# Side-chain substitutions in an antibody Fv against a DUF2867 domain-containing protein

The target, a DUF2867 domain-containing protein: MTQSTQAQHPGTGPDRGPAQAQREAAAGWSLALRDFAPDYADTSIIALPAGAPTDPAQWARTVFGIRSMPVWIRGALLLRQVLAPLIGVARAPRDTFAVDEIRTDPAGRGEALISADDAHLDFRCGIAVDAAAGLVRVTTNVRLHNRRGRLYFLPVRALHPIVVDSMLRRAARNLAPA

The starting Fv: VH: QVQLQESGPGLVKPSETLSLTCTVSGFSVREYSDHWVRQAPGKGLEWLGVIYYDGSTAYNTPFTSRLTISVDTSKNQFSLKLSSVTAADTAVYYCARGRKLYDAHWGQGTLVTVSS VL: EIVLTQSPDFQSVTPKEKVTITCRASQSVYSNLHWYQQKPDQSPKLLIKHASRLESGIPSRFSGSGSGTDFTLTINSLEAEDAATYYCQQNYTELYTFGQGTKLEIK

Predicted complex (target, then binder):
């Protein structure tokens, strides 16, 4: 982005809503959007804390690590795993959030991709760190395969932006120097 | 029963452009990536590049200036163009289509010889 | 670029023997390493995905292990049909690479 778009400095503030996510999805510049057109897409952006690492894989593991999940999120995930067989949704594997691919460039921009595919949905999550712009961006892309996937995703759709934003902010605190 | 078949000239002169087409049949998944891999006689496999569902491409470093991968969805085909070829480009060329290279369906390969 | 170095380059083996092939990556690829078998005049065939996950239809005598930079493909009781060239491949970075290959022949 050149100087002419600086007027909005869109990387600031916590209110990266659906319109921003839709523009980025349409632009096609996240690894999360590369593999399929979304049934659901979302983007969360925060400022890169001063002195924080710029390795996108480290960010991805921290965002999806237990230390970045609030207690109520951990409780909900445990409840989901117990109840998954009752609603016909497979239990999530323990390594669901492993980094699948990384792309970096010499300018200090990088993105880590988390991929998970199952019978009900495909999930892509890109965690991008742009050191030059001072931003960390999480882009989520989901494709739904069947009625069980759509049913499972109804409550997730409502909560996903809040959950991801909370996890991203906690990761930023965990990765910022003391 | 998914089938991929490479086609194109088996002989190409040095300095010209190597052009191959992969024709796909029986593949019903709409969202895929398309890969080219080659193997020089008696040598190992070399990944050349990919074109993804969103139209973005990635080419292996030695080929970034010479390689173009494109898709013709109306013909269910994708193609390879490699310009300024030399004898070092003599190889069996494989096409592959899938979500990732490791879960792709592969063609049988076609030998392209670069010789005067 | 991530370089994958296989060892050995070539091995002549007796049926029923245990065979071990290694793959070393120049930097961590975590578990994003896959193993292929290629028989003469054939396209490569997936054996193992994500370091250790056996592909459907592949005999259980094949197994894979490792993570990070060091990976191993094991054939526990070699059969004559296993004479082939074996490749490791990584897709952790956007520039995919293959190892140089390990050729197995039957004595």
């Amino acid at each position: 982005m050149t100087q002419s778009t600086q007027a909005q400095h869109p990387g600031t503030g916590p209110d990266r809503g659906p319109a921003q996510a839709q523009r980025e999805a349409a632009a096609g510049w996240s690894l999360a959007l590369r593999d399929f057109a979304p049934d659901y897409a979302d983007t969360s952006i925060i400022a890169l804390p001063a002195g924080a690492p710029t390795d996108p894989a480290q960010w991805a593991r921290t965002v999806f690590g237990i230390r970045s999940m609030p207690v109520w999120i951990r409780g909900a995930l445990l409840l989901r795993q117990v109840l998954a067989p009752l609603i016909g949704v497979a239990r999530a594997p323990r390594d669901t959030f492993a980094v699948d691919e990384i792309r970096t460039d010499p300018a200090g921009r990088g993105e880590a991709l988390i991929s998970a595919d199952d019978a009900h949905l495909d999930f892509r999550c890109g965690i991008a760190v742009d050191a030059a712009a001072g931003l960390v961006r999480v882009t989520t892309n989901v494709r739904l395969h069947n009625r069980r996937g759509r049913l499972y995703f109804l409550p997730v759709r409502a909560l996903h932006p809040i959950v991801v934003d909370s996890m991203l902010r906690r990761a930023a605190r965990n990765l910022a120097p003391a | 029963q998914v089938q991929l078949q490479e086609s194109g000239p088996g002989l190409v002169k040095p300095s010209e452009t190597l052009s191959l087409t992969c024709t796909v049949s029986g593949f019903s998944v709409r969202e895929y990536s398309d890969h080219w891999v080659r193997q020089a006689p008696g040598k190992g496999l070399e990944w050349l590049g990919v074109i993804y569902y969103d139209g973005s491409t990635a080419y292996n470093t030695p080929f970034t200036s010479r390689l173009t991968i494109s898709v013709d969805t109306s013909k269910n085909q994708f193609s390879l163009k490699l310009s300024s070829v030399t004898a070092a480009d003599t190889a069996v060329y494989y096409c592959a289509r899938g979500r990732k290279l490791y879960d792709a369906h592969w063609g049988q390969g076609t030998l392209v010889t670069v010789s005067s | 670029e991530i370089v994958l170095t296989q060892s050995p380059d070539f091995q002549s083996v007796t049926p029923k023997e245990k065979v071990t092939i290694t793959c070393r990556a120049s930097q961590s690829v975590y578990s994003n390493l896959h193993w292929y078998q290629q028989k003469p005049d054939q396209s490569p065939k997936l054996l193992i995905k994500h370091a250790s996950r056996l592909e459907s239809g592949i005999p259980s005598r094949f197994s894979g292990s490792g993570s990070g930079t060091d990976f191993t493909l094991t054939i526990n009781s070699l059969e004559a049909e296993d004479a082939a060239t074996y490749y490791c491949q990584q897709n952790y970075t956007e520039l995919y690479t293959f190892g140089q290959g390990t050729k197995l022949e039957i004595k």

Numbering is sequential along each chain, not by an antibody scheme. All structures and binding outcomes were computed, and none was measured.

The site was rich in charge. One part comprised target R34, at the end of a helix, and the following loop, D35 to A37. Another ran from V99 into a strand bearing D100, E101, I102 and R103, while further strand positions supplied D117, D122, R124 and R143. The heavy chain covered the region around R34, and the light chain lay along V99 to R103.

## 1. Light-chain T93I

Light-chain T93, in CDR-L3, only grazed target I102. With isoleucine there, the candidate was predicted to bind better and became the best design so far. I93 settled against target I102, a hydrophobic pairing that plausibly helped. The pose also moved, bringing heavy-chain S56 and light-chain E94 into polar contact with target R34, so the gain may not have been purely local.

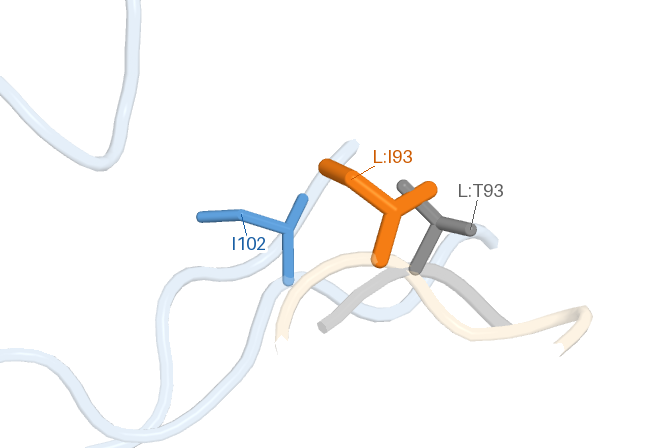
Light-chain T93I beside target I102, with the old side chain gray, the new one orange and the target blue. These views use one predicted model apiece and draw its polar contacts as dashes; the description keeps to bonds found in a majority of the models.

## 2. Heavy-chain Y53D and D54E

In CDR-H2, Y53 lay across target D35, F36 and A37, D54 rested on target R34, and both made backbone hydrogen bonds to R34. Predicted binding was far weaker after the substitutions, and neither was kept. The Fv could not be placed reliably, leaving no new contacts to interpret. Trading an aromatic ring for a carboxylate beside target D35 may have been costly, but its effect could not be separated from that of D54E.

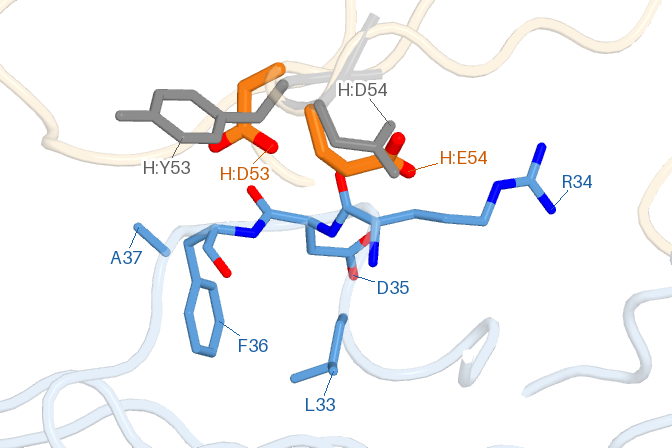
Heavy-chain Y53D and D54E laid onto the earlier design's pose, beside target L33 to A37.

## 3. Light-chain N91Q and I93T

In CDR-L3, N91 brushed target D100 and E101, while I93, here returned to threonine, leaned on target I102. This candidate was more likely to bind, by the model, and was carried forward. Q91 and T93 made only glancing contacts, and the links to target R34 gained in candidate 1 disappeared. Since N91Q was now the sole difference from the start, it accounted for the advantage over that design, although the contacts did not show why.

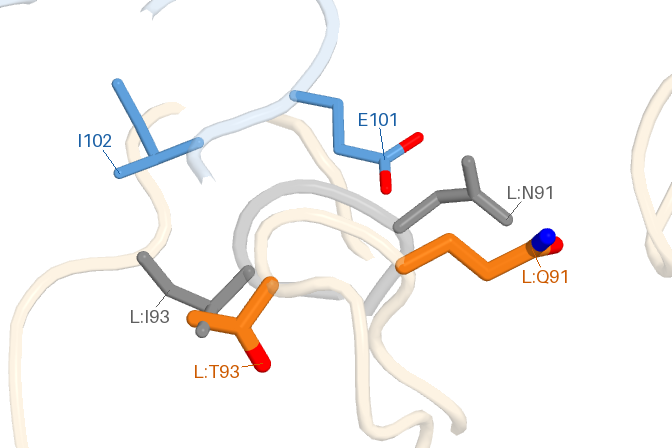
Light-chain N91Q and I93T near target E101 and I102.

## 4. Heavy-chain K100R and light-chain Y30S

Heavy-chain K100, in CDR-H3, formed salt bridges with target D100 and E101, and light-chain Y30, in CDR-L1, lay against target R61. Together the substitutions were predicted to stabilize the complex, giving a new best design so far.

In the shifted pose, heavy-chain R100 bridged target D35 and D100, despite the nearby positive charges of target R34 and R124. Light-chain S30 just reached target V99, while light-chain N32 gained hydrogen bonds to target D100 and light-chain Y92 closed against the same aspartate. Arginine's broad guanidinium may have suited the spacing of the acids, or the small serine may have let the light chain reseat.

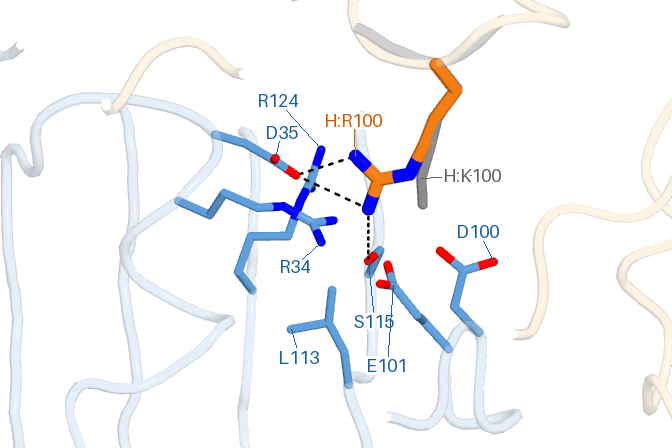
Heavy-chain K100R among target R34, D35, D100, E101 and R124, with the old binder laid onto the new pose.

## 5. Heavy-chain R30H and light-chain Y92K

Heavy-chain R30, in CDR-H1, had no lasting contact with the target. Light-chain Y92, in CDR-L3, covered target V99 through I102 and shared a backbone hydrogen bond with I102. The candidate was predicted to bind far worse and was dropped. H30 found no partner, and K92 kept only the contacts with I102. Losing the ring's broad surface seemed the likelier cause, though the paired substitutions left that unproven.

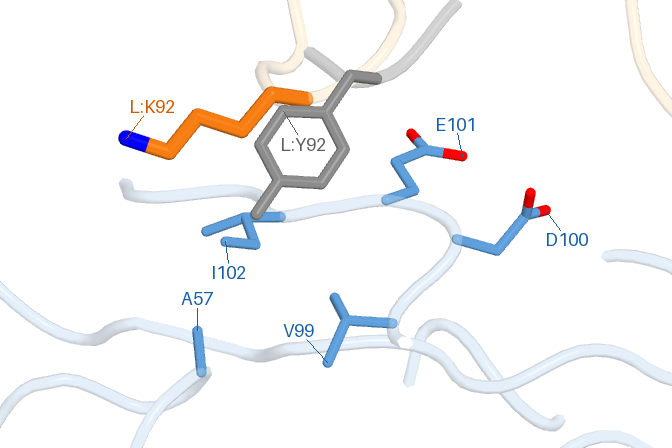
Light-chain Y92K beside target V99 to I102.

## 6. Heavy-chain R30V and R99L

Heavy-chain R30 was free of the target, whereas R99, in CDR-H3, paired with target D117 and D122. Replacing them weakened predicted binding, so both arginines stayed. V30 remained out of contact, L99 only skimmed the surface, and heavy-chain D54 lost its backbone bond to target R34. Leucine cannot pair with carboxylates, which probably contributed.

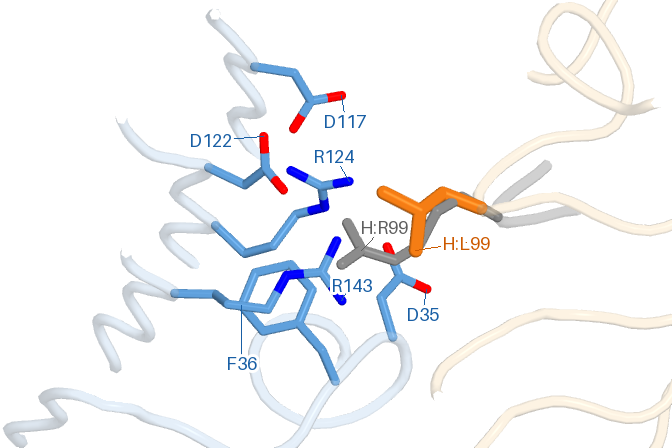
Heavy-chain R99L near target D117, D122, R124 and R143.

## 7. Light-chain Y92M

The tyrosine spanning target V99 to I102 was next replaced on its own. Methionine was predicted to destabilize the complex and was not retained. It preserved contact with target V99 and I102, including the backbone bond, but gave up D100 and E101. A flexible hydrophobic chain apparently covered this stretch less well than a flat ring, and a new hydrogen bond from heavy-chain D54 to target W29 did not make up the difference.

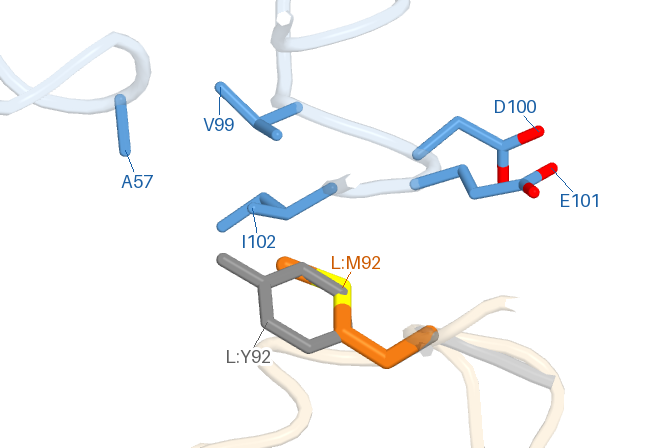
Light-chain Y92M with target A57 and V99 to I102.

## 8. Heavy-chain R30N and D54W

Heavy-chain D54 sat against target R34 and bonded to its backbone, while R30 had no steady partner. By the model, this candidate was less likely to bind, and it was set aside. N30 stayed clear of the target. W54 reached target E24, A27 and R34 but lost the backbone bond, heavy-chain Y53 slipped off target D35 and F36, and light-chain E94 lost its salt bridge to target R103. The bulky indole may have won its contacts by displacing others.

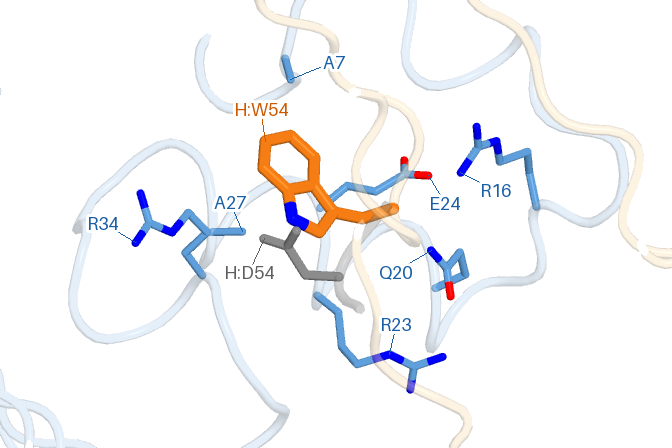
Heavy-chain D54W near target E24, A27 and R34.

## 9. Light-chain N32F

Light-chain N32, in CDR-L1, hydrogen-bonded to both the backbone and the side chain of target D100. Predicted binding fell sharply with phenylalanine, and asparagine was kept. The ring lay on target V99, D100 and I102 but could not supply those bonds. As the pose moved, heavy-chain D54 left target R34 and light-chain Y92 left target V99. This position appeared to need compact polar chemistry more than hydrophobic surface.

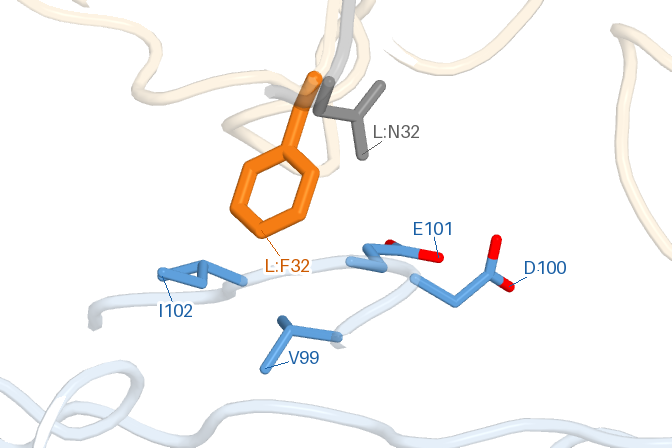
Light-chain N32F beside target V99 to I102, with the old binder laid onto the new pose.

## 10. Light-chain S30D

Light-chain S30 made only slight contact with target V99. The aspartate version was predicted to bind worse, leaving the best design so far unchanged. D30 did form a salt bridge with target R61, but the pose shifted and light-chain Y92 came off target E101. Perhaps the ion pair failed to repay that loss and the cost of desolvating a carboxylate.

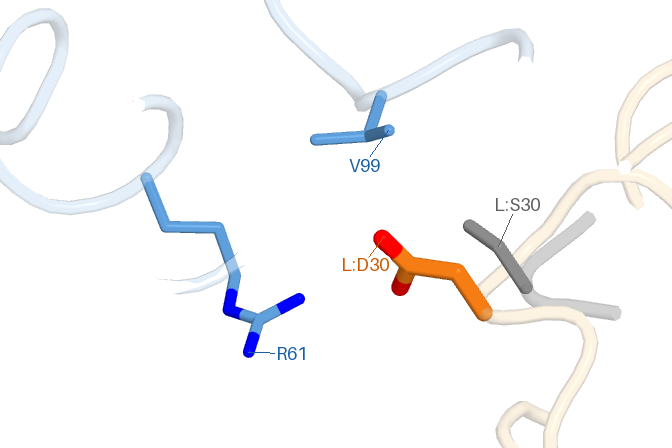
Light-chain S30D with target R61 and V99.

## 11. Heavy-chain S28N and Y53L

Heavy-chain S28, in CDR-H1, made no persistent contact, while Y53 covered the target loop from D35 to A37. The pair was predicted to destabilize the complex and was discarded. N28 engaged nothing, L53 merely brushed target R34 and D35, and neighboring heavy-chain D54 lost its hold on R34. Together with candidate 2, this suggested that the loop favored a broad ring, although Y53 was never changed alone.

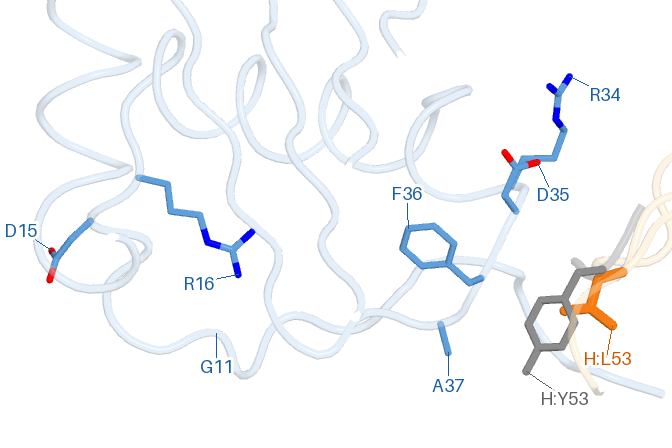
Heavy-chain Y53L near target R16 and R34 to A37.

## 12. Heavy-chain R100A and light-chain Y92F

Heavy-chain R100 linked target D35 and D100, and light-chain Y92 lay along target V99 to I102. The model made this candidate far less likely to bind, and it went no further. A100 had no stable contact, F92 held only target I102, and light-chain N32 lost its bond to the side chain of target D100. The missing salt bridges were a plausible cause, but the missing tyrosine hydroxyl could also have mattered.

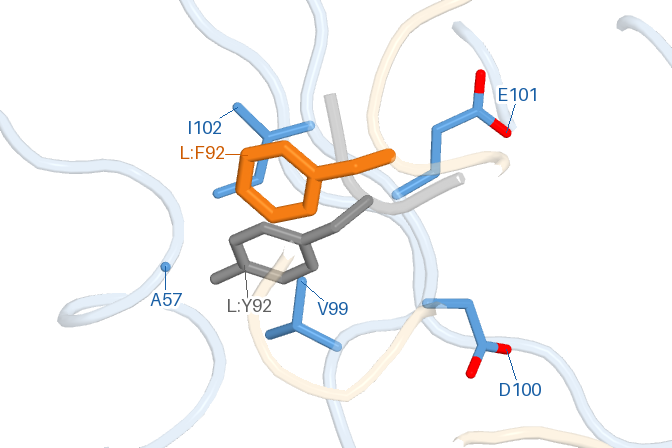
Light-chain Y92F alongside target V99 to I102.

## 13. Heavy-chain Y32I and R99K

Heavy-chain Y32, in CDR-H1, had no regular target contact, and R99 engaged target D117 and D122. Predicted binding was weaker, so neither substitution was adopted. I32 grazed target D35 and R143, while K99 kept the bridge to D122 but not to D117. Heavy-chain E31 also came away from target F36. Charge alone may have been insufficient at position 99, though Y32I could have shared the blame.

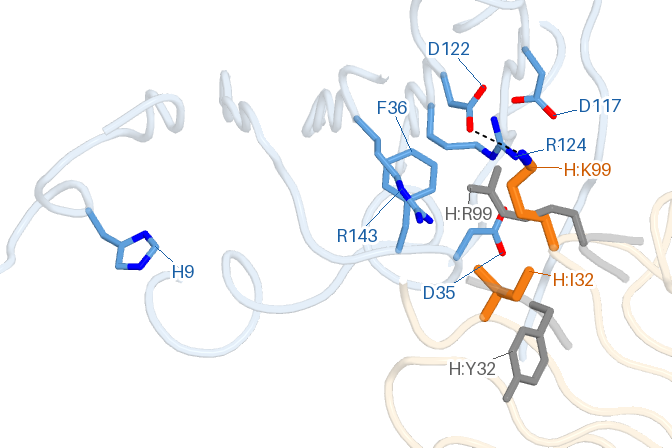
Heavy-chain Y32I and R99K among target D35, D117, D122 and R143.

## 14. Heavy-chain S28P

Proline replaced heavy-chain S28, which had no steady partner on the target. Predicted binding was essentially unchanged, and serine stayed. The pose shifted, but P28 likewise made no lasting contact, consistent with a position outside the interface.

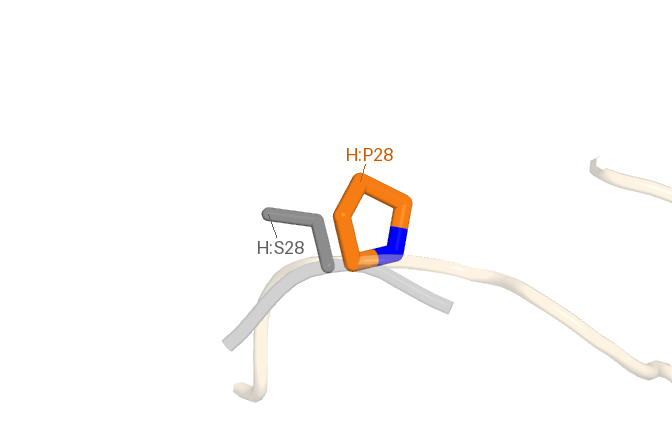
Heavy-chain S28P, with no target residue close enough to draw.

## 15. Light-chain Y92Q

Glutamine replaced the tyrosine that covered target V99 to I102 and bonded to the I102 backbone. This candidate was predicted to bind far worse and was rejected. Q92 touched only I102, without the backbone bond, and hydrogen bonds from light-chain N32 to target D100 and from heavy-chain D54 to target R34 were lost. Methionine had cost less, suggesting that nonpolar surface here helped hold the interface in register.

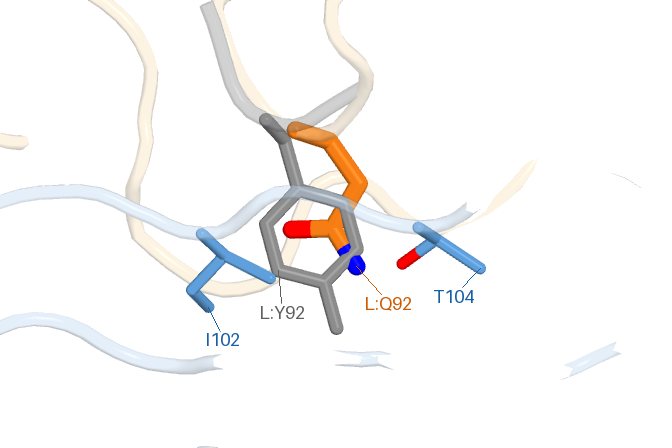
Light-chain Y92Q near target I102 and T104, with the old binder laid onto the new pose.

## The final design and what the target favored

Candidate 4 was the best overall, carrying heavy-chain K100R and light-chain Y30S and N91Q. Its predicted binding was far stronger than that of the start, and its interface was modelled with confidence.

The final sequence: VH: QVQLQESGPGLVKPSETLSLTCTVSGFSVREYSDHWVRQAPGKGLEWLGVIYYDGSTAYNTPFTSRLTISVDTSKNQFSLKLSSVTAADTAVYYCARGRRLYDAHWGQGTLVTVSS VL: EIVLTQSPDFQSVTPKEKVTITCRASQSVSSNLHWYQQKPDQSPKLLIKHASRLESGIPSRFSGSGSGTDFTLTINSLEAEDAATYYCQQQYTELYTFGQGTKLEIK

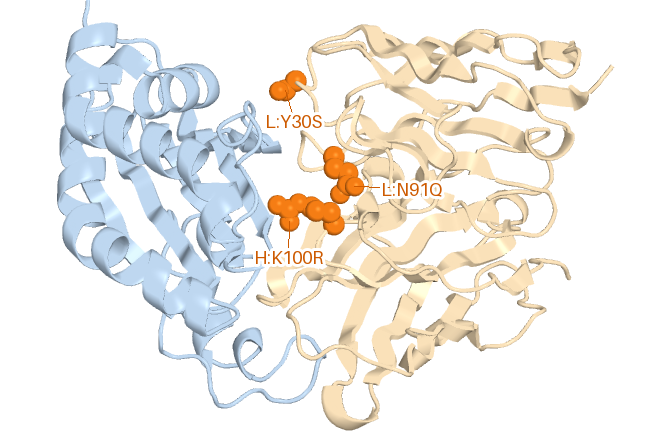
The final complex, with the target pale blue, the binder pale orange and the side chains that differ from the start as orange spheres.

Along target V99 to I102, the predictions favored tyrosine at light-chain 92 and a small hydrogen-bonding amide at light-chain 32, both supported by single substitutions. They also preferred glutamine to asparagine at light-chain 91, and serine to aspartate at light-chain 30.

Paired substitutions pointed, less directly, to arginines at heavy-chain 99 and 100 for spanning the target's aspartates, and to heavy-chain Y53 and D54 against target R34 to A37. Salt bridges from heavy-chain E31 to target R143, light-chain R53 to target D95 and light-chain E94 to target R103 rounded out the interface, but those positions were never varied.

The predictions argued against removing the contacting tyrosines or the CDR-H3 arginines, and against putting bulky rings where compact polar residues made hydrogen bonds. A new contact seldom improved predicted binding when it came at the expense of established ones.